Researcher: Which surface of the target does this minibinder cover? The target is the cyclin-dependent kinases regulatory subunit from Ascidiacea.

Target: MNKLSCSGSGKNQAIWAEEALKTLQSQMQKLQSQIRYSTKYSDSTYDYRHVFLPPTLARMVPNQHLLSEGEWRNLGIQQSLGWEHYMKHNPEPHILLFRRPNYDMDTS

Starting binder: SLADILEGLKEQFAGADEETRREAAEPMRRAERIVAEGDEEAHFPLLMDLITATRILIRYLRRNQ

In silico complex, binder last:
Amino acid sequence: MNKLSCSGSGKNQAIWAEEALKTLQSQMQKLQSQIRYSTKYSDSTYDYRHVFLPPTLARMVPNQHLLSEGEWRNLGIQQSLGWEHYMKHNPEPHILLFRRPNYDMDTS
Amino acid sequence: SLADILEGLKEQFAGADEETRREAAEPMRRAERIVAEGDEEAHFPLLMDLITATRILIRYLRRNQ
């Protein structure tokens, strides 16, 4: 009787659910802000960067495959297009190793 | 506040159809376990499960107004 479905119209229930979603997403963004990014280093072919995950995110990293762009963006990692997760760091699995091809073709 | 959201979801899913409750069953069950164990707020798996369940509920409510 005093449940949300009893106390309001479907419009009120949807408003509550939309607000709940915004709250949850805000808290996820706060957790994701704990992700740390190294400076870049390079060889003749690639730029490289390490991304350090807090323990709660590190538990979400699969052991069996490298992460797709969609997968690591879903963890909250924010970096430009072209970065790929290319290697597991076996001693410390919370560290993700990324590389991106150098775009030096027009840098004369 | 995450426990409050979970409780509200439970109440709203109780009024939903069987298919919607079944779709949300696993994320809701996992979320209930995490909250009952007293894990920290903003725990990533809890947030993911609550977001999934909330999106299922929003779809249901929009189609059944």
């Amino acid at each position: 009787m005093n449940k949300l479905s009893c106390s309001g119209s479907g419009k009120n229930q949807a408003i509550w659910a939309e607000e709940a979603l915004k709250t949850l997403q805000s808290q996820m963004q706060k957790l994701q802000s704990q992700i740390r990014y190294s400076t870049k280093y390079s060889d003749s072919t690639y730029d490289y960067r390490h991304v350090f995950l807090p323990p709660t995110l590190a538990r979400m990293v699969p052991n069996q495959h490298l992460l797709s762009e969609g997968e690591w963006r879903n963890l909250g990692i924010q970096q430009s297009l072209g970065w790929e997760h290319y290697m597991k760091h076996n001693p410390e699995p919370h560290i993700l190793l990324f590389r991106r091809p150098n775009y030096d073709m027009d840098t004369s | 506040s995450l426990a409050d959201i979970l409780e509200g979801l439970k109440e709203q899913f109780a009024g939903a159809d069987e298919e919607t409750r079944r779709e949300a069953a696993e994320p809701m069950r996992r979320a209930e376990r995490i909250v009952a164990e007293g894990d920290e707020e903003a725990h990533f798996p809890l947030l993911m499960d609550l977001i999934t369940a909330t999106r299922i509920l929003i779809r249901y409510l929009r189609r059944n107004q």

Modeller: A largely helical one. The binder's first and third helices lie along the target helix bearing Trp16, Leu21, Leu24 and Met28, and the third also reaches the target's Leu57, Met60 and Leu75. These structures and every effect on binding are computed, not measured, and may be mistaken.

Researcher: Take T54W. In the binder's third helix, Thr54 rests on the target's Ala17 and Leu21.

Modeller: The variant is a better predicted binder and becomes the incumbent, the design to beat. Trp54 packs against target Leu21 and Leu24 and hydrogen-bonds to the Ala17 backbone, so its ring probably suits this nonpolar patch. Farther off, binder Asp39 and Glu41 gain contacts around target Pro55, Thr56 and Arg59.

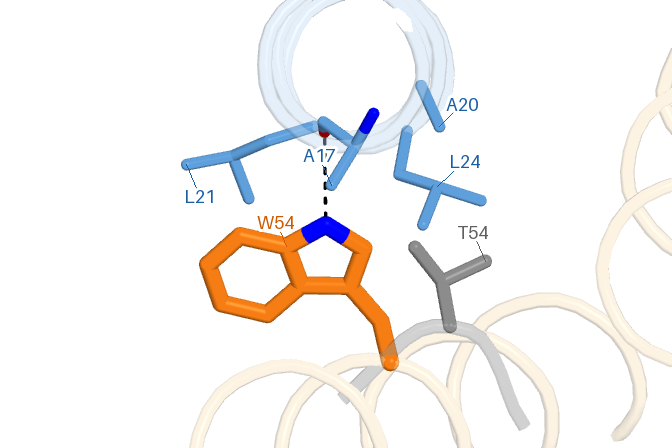
T54W beside Ala17, Leu21 and Leu24, with the old side chain gray, the new one orange and target residues blue. In every panel, a dashed line is a polar contact in that particular model; only those that persist from model to model count as bonds in the text.

Researcher: What about E41M? The binder's loop residue Glu41 touches target Pro55 and Arg59, and its backbone hydrogen-bonds to Thr56.

Modeller: It comes out far behind in the prediction. Met41 keeps only Arg59, and binder His43 and Phe44 lose their backbone bonds to Thr56. In this setting, methionine seems to unseat the loop.

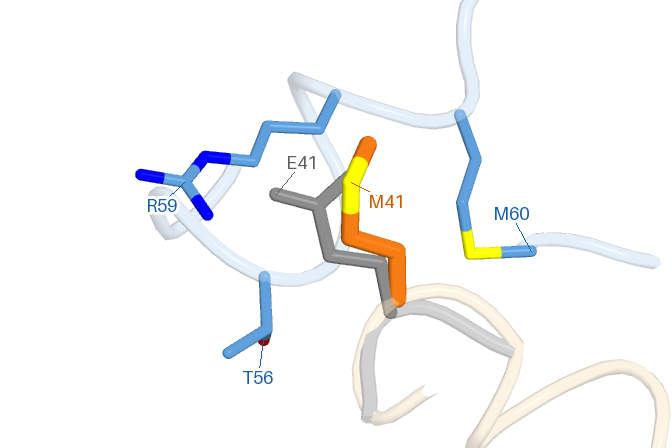
E41M near target Thr56, Arg59 and Met60.

Researcher: And I5L, G8I, L57F and L61Q together? Binder Ile5 sits on target Ala20, Thr23 and Leu24, Gly8 and Leu57 lie against Trp16, and Leu61 meets Gln13.

Modeller: That is a much poorer predicted binder. No reliable placement emerges, so there are no new contacts to read and no single mutation to blame.

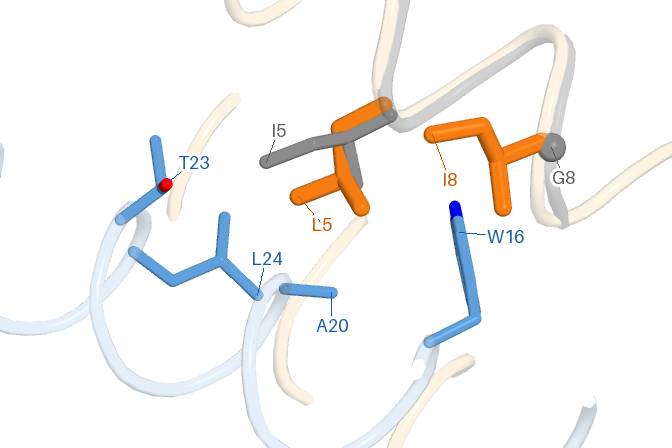
I5L and G8I with target Trp16, Ala20, Thr23 and Leu24.

Researcher: How does Q12L fare? First-helix Gln12 hydrogen-bonds to target Gln13 and leans on Trp16.

Modeller: The prediction puts it far behind, with its position on the target uncertain. Leucine cannot make the amide's hydrogen bond, which may be the cost.

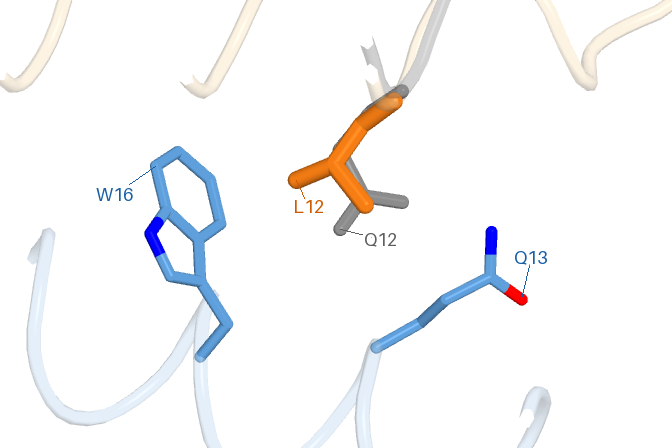
Q12L beside target Gln13 and Trp16.

Researcher: Near the binder's N-terminus, Leu2 touches target Gln27. What does L2I do?

Modeller: It makes a much poorer predicted binder. Ile2 still reaches Gln27, but binder His43 loses its hydrogen bond to that residue. Branching nearer the backbone might disturb the local fit, though the contacts hardly explain so large a drop.

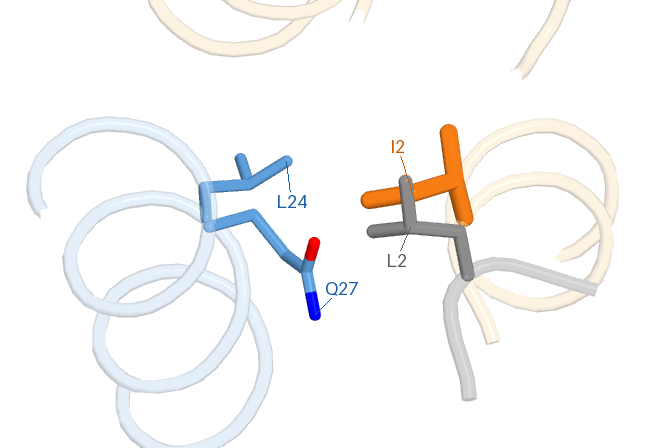
L2I near target Leu24 and Gln27.

Researcher: What about L61Q alone, where the third helix meets target Gln13?

Modeller: This comes out far behind in the prediction. The binder sits differently, and Gln61 finds no lasting partner. The nonpolar leucine may help seat this end of the helix.

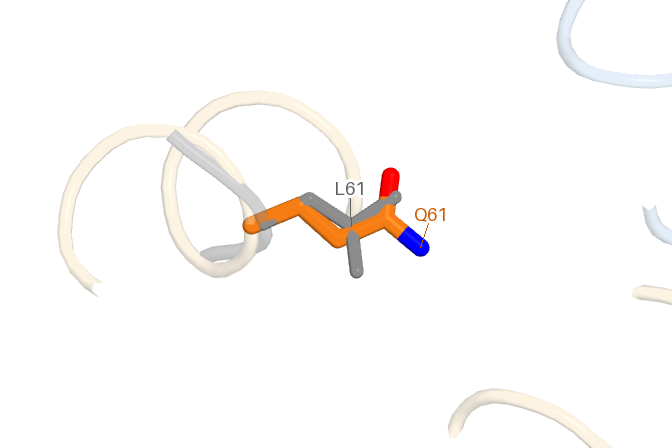
L61Q, with no target residue close enough to be drawn.

Researcher: And L2F, replacing the leucine against target Gln27 with a ring?

Modeller: Again, a much poorer predicted binder, this time without a dependable docking position. Taken with isoleucine, it suggests that the site is particular about shape.

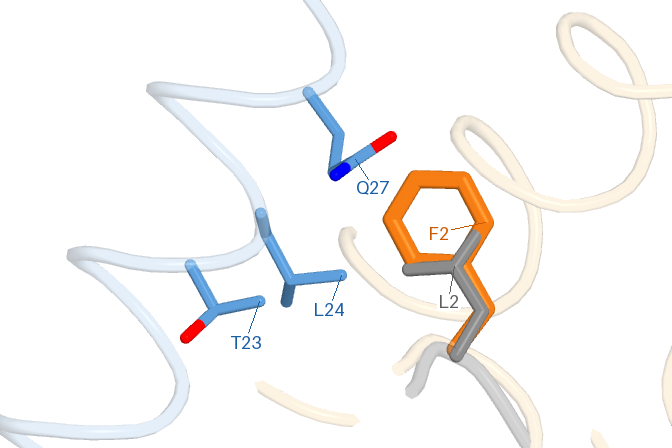
L2F with target Thr23, Leu24 and Gln27.

Researcher: Third-helix Leu47 lies on target Gln27 and Met28. How about L47Y?

Modeller: The variant falls far behind in the prediction. Tyr47 keeps Met28 but trades Gln27 for Leu24, while binder Glu41 loses Pro55, Thr56 and Arg59. The larger ring probably shifts the helix and pulls the loop away.

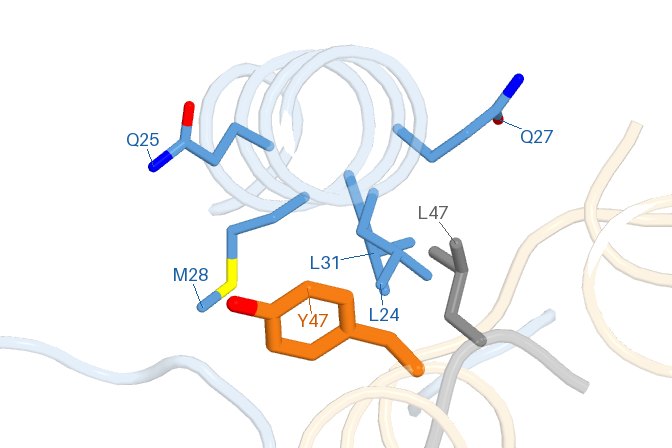
L47Y among target Leu24, Gln27, Met28 and Leu31.

Researcher: What of F44W? Binder Phe44 nestles among target Met28, Leu31, Thr56, Leu57, Met60 and Leu75, with a backbone bond to Thr56.

Modeller: It is a far poorer predicted binder. Trp44 touches the same residues, but the backbone bond goes, as does the salt bridge from binder Asp39 to target Arg59. The pocket may take the extra bulk only by displacing the neighbouring loop.

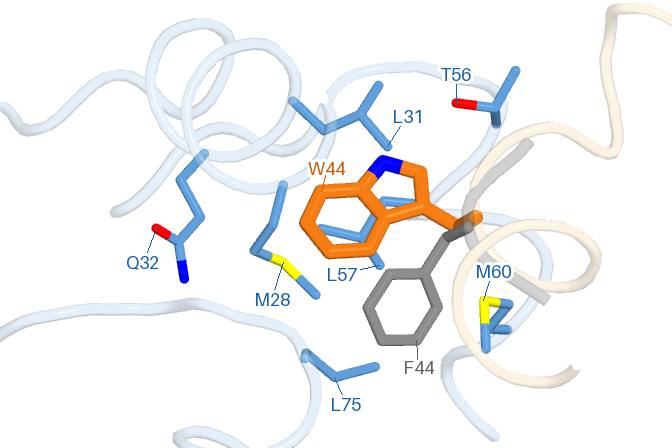
F44W among target Met28, Leu31, Leu57, Met60 and Leu75.

Researcher: Consider I5T, E41M, I58V and L61A. Ile5 covers target Ala20, Thr23 and Leu24, Glu41 meets Pro55, Thr56 and Arg59, Ile58 grazes Ala17, and Leu61 touches Gln13.

Modeller: Together they land far behind in the prediction, with no convincing complex. Trimming several nonpolar side chains could remove needed packing, but the effects cannot be separated.

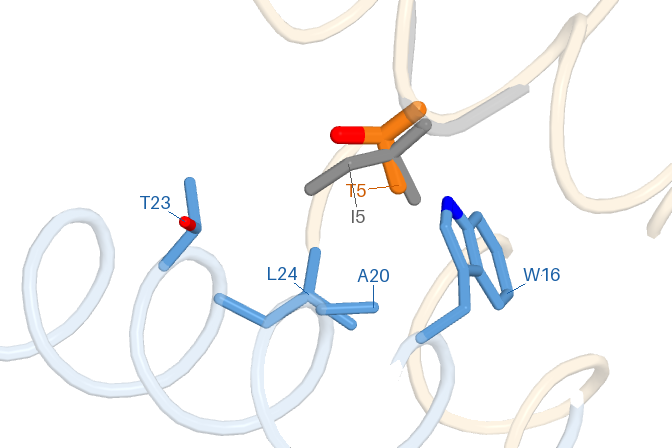
I5T with target Trp16, Ala20, Thr23 and Leu24.

Researcher: And G8R, Q12A, D39T and W54T? Gly8 skims target Trp16, Gln12 bonds to Gln13, Asp39 pairs with Arg59, and Trp54 spans Ala17, Leu21 and Leu24.

Modeller: That makes a poorer predicted binder. Arg8 packs on Trp16, but Ala12 only brushes Gln13, Thr39 loses the salt bridge, and Thr54 gives up Leu24 and the Ala17 hydrogen bond. Those losses plausibly outweigh the gain.

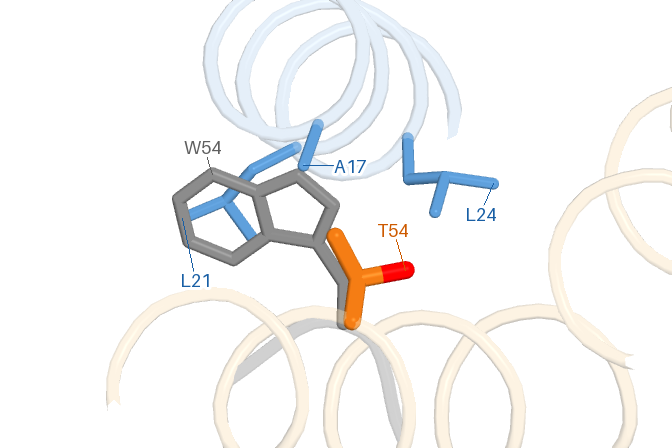
W54T beside target Ala17, Leu21 and Leu24.

Researcher: What happens with H43F, F44V, P45M and L57M? His43 bonds to target Gln27 and Thr56, Phe44 fills the pocket, Pro45 touches Met60, and binder Leu57 touches Trp16.

Modeller: The set comes out far behind in the prediction and cannot be placed reliably. Valine might underfill the pocket, but this variant does not isolate that.

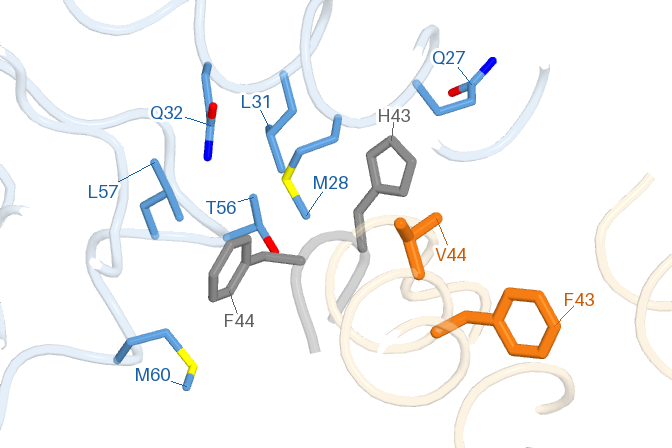
F44V and H43F near target Gln27, Met28, Leu31 and Thr56.

Researcher: In the binder's loop, Ala42 just grazes target Thr56 and Arg59. What does A42V do?

Modeller: It yields a much poorer predicted binder. Val42 meets target Gln27 instead, and binder Glu41 loses Pro55, Thr56 and Arg59. The loop apparently needs something small here to keep its position.

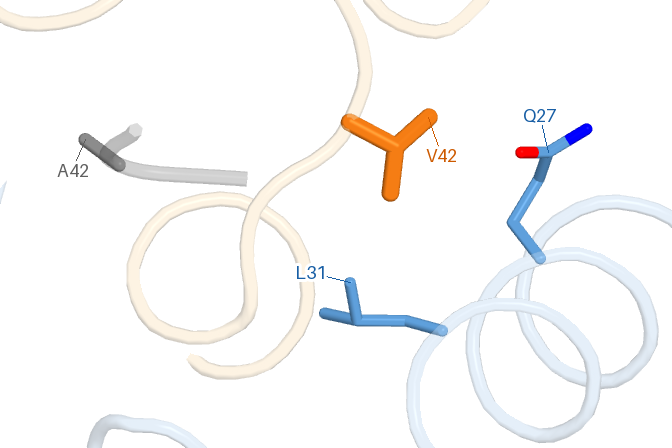
A42V near target Gln27 and Leu31.

Researcher: And I5E, changing the isoleucine on target Ala20, Thr23 and Leu24?

Modeller: It comes out behind in the prediction. Glu5 makes only glancing contact with Ala20, and binder Leu9 leaves target Trp16. A charge probably suits this mostly nonpolar surface badly, loosening the first helix.

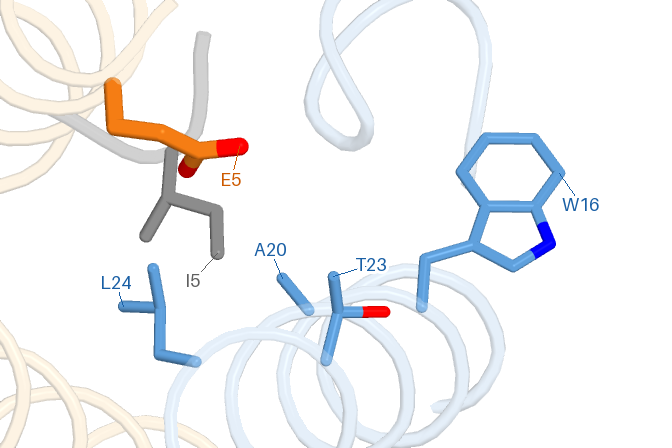
I5E with target Trp16, Ala20, Thr23 and Leu24.

Researcher: How about D39E, L47K, I51W and W54T? Asp39 pairs with target Arg59, Leu47 covers Gln27 and Met28, Ile51 touches Leu24, and Trp54 spans Ala17, Leu21 and Leu24.

Modeller: The result is a far poorer predicted binder. Lys47 and Trp51 reach more target residues, but Glu39 loses Arg59 and Thr54 loses Leu24. Placing lysine's charge near Met28 and Leu31 may also cost, though no mutation can be singled out.

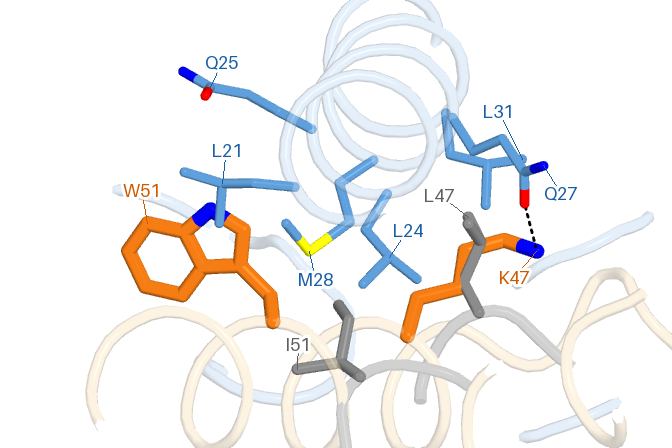
L47K and I51W along target Leu21, Leu24, Met28 and Leu31.

Researcher: What about E41M, H43L, P45E and W54T? Glu41 meets target Pro55, Thr56 and Arg59, His43 bonds to Gln27 and Thr56, Pro45 touches Met60, and Trp54 spans Ala17, Leu21 and Leu24.

Modeller: This variant comes out ahead in the prediction and becomes the incumbent, with all four mutations kept. Met41 packs on Pro55, Thr56 and Arg59 and makes a backbone bond to Arg59. Leu43 covers Leu31 and Thr56, Glu45 forms a salt bridge with Arg59 while touching Met60, and the restored Thr54 rests on Leu21.

E41M alone was unfavorable, so context matters. Perhaps Glu45 supplies the negative charge near Arg59 and frees position 41 for packing, but the credit belongs to the set.

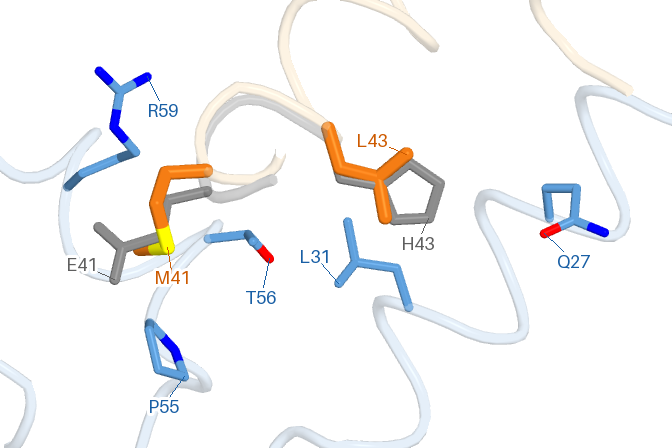
E41M and H43L with target Leu31, Pro55, Thr56 and Arg59.

Researcher: From that incumbent, what does T54K do to the threonine on target Leu21?

Modeller: It gives a much poorer predicted binder with no trustworthy placement. This patch accepts both threonine and tryptophan, so lysine's charge is a likelier problem than its size.

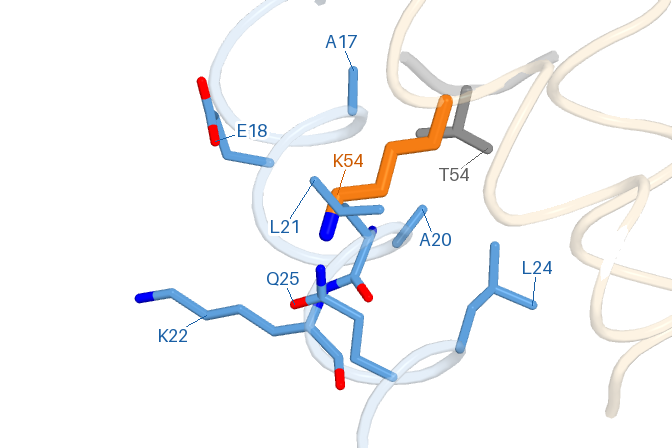
T54K near target Ala17, Leu21 and Leu24.

Researcher: And F44I? Phe44 now touches target Met28, Leu31, Leu57, Met60 and Leu75.

Modeller: The prediction leaves it far behind. Ile44 loses Leu31 and Met60 while gaining Asn74, and binder Met41 comes off Pro55 and Thr56. Considering tryptophan too, the pocket seems best matched to a phenyl ring.

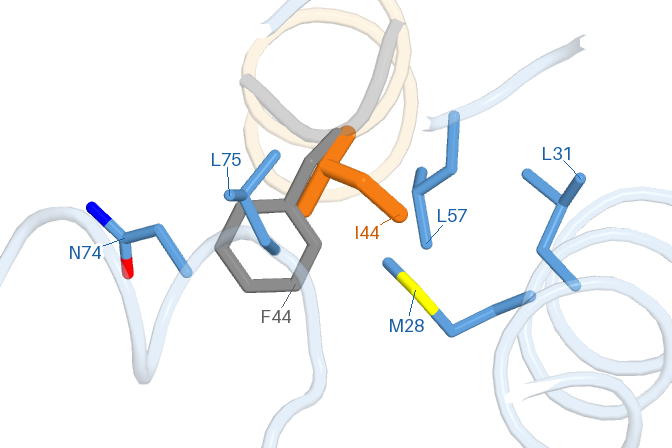
F44I among target Met28, Leu31, Leu57, Asn74 and Leu75.

Researcher: First-helix Glu11 touches target Cys6. What about E11D?

Modeller: It is about level in the prediction, so the incumbent stays. Asp11 brushes target Lys3, and binder Gln12 loses Cys6 and its bond to the Gln13 backbone. These peripheral contacts seem to matter little.

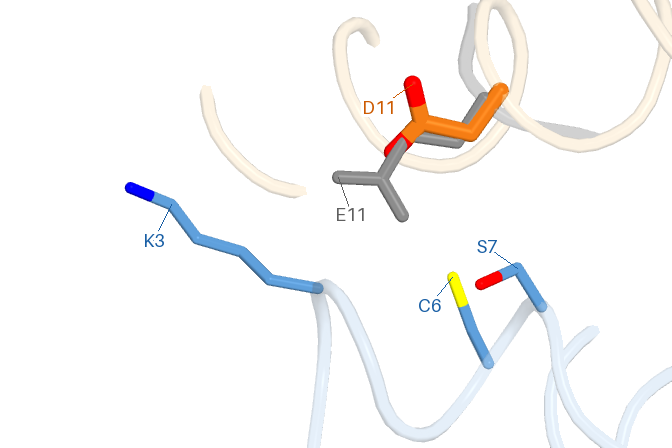
E11D near target Lys3, Cys6 and Ser7.

Researcher: Which design is best overall?

Modeller: The one carrying E41M, H43L and P45E, with Thr54 as it began. It is a far better predicted binder than the start, and its interface is modelled with confidence.

Final binder: SLADILEGLKEQFAGADEETRREAAEPMRRAERIVAEGDEMALFELLMDLITATRILIRYLRRNQ

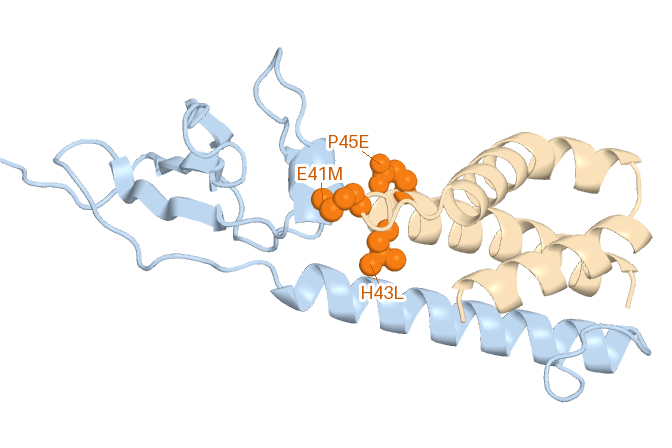
The final complex, with the target pale blue, the binder pale orange and side chains that differ from the start as orange spheres.

Researcher: So what does this target want from a binder?

Modeller: The predictions favor phenylalanine at binder position 44, in the pocket of target Met28, Leu31, Leu57, Met60 and Leu75. Beside it, they favor Met41, Leu43 and Glu45 as a group, combining nonpolar packing with a salt bridge to target Arg59, and a small Ala42.

Along the target's long helix, they favor nonpolar side chains at binder Ile5, Leu47 and Leu61, leucine specifically at position 2, an uncharged residue at 54, and Gln12 hydrogen-bonding to target Gln13. Binder Ile51, Ile58 and Arg62, which pairs with target Glu18, also line the interface, though none is tested alone.

They disfavor charges on the nonpolar patches, resizing Phe44, and extra bulk at 42 or 47, which appears to pull the binder's loop away from target Pro55, Thr56 and Arg59.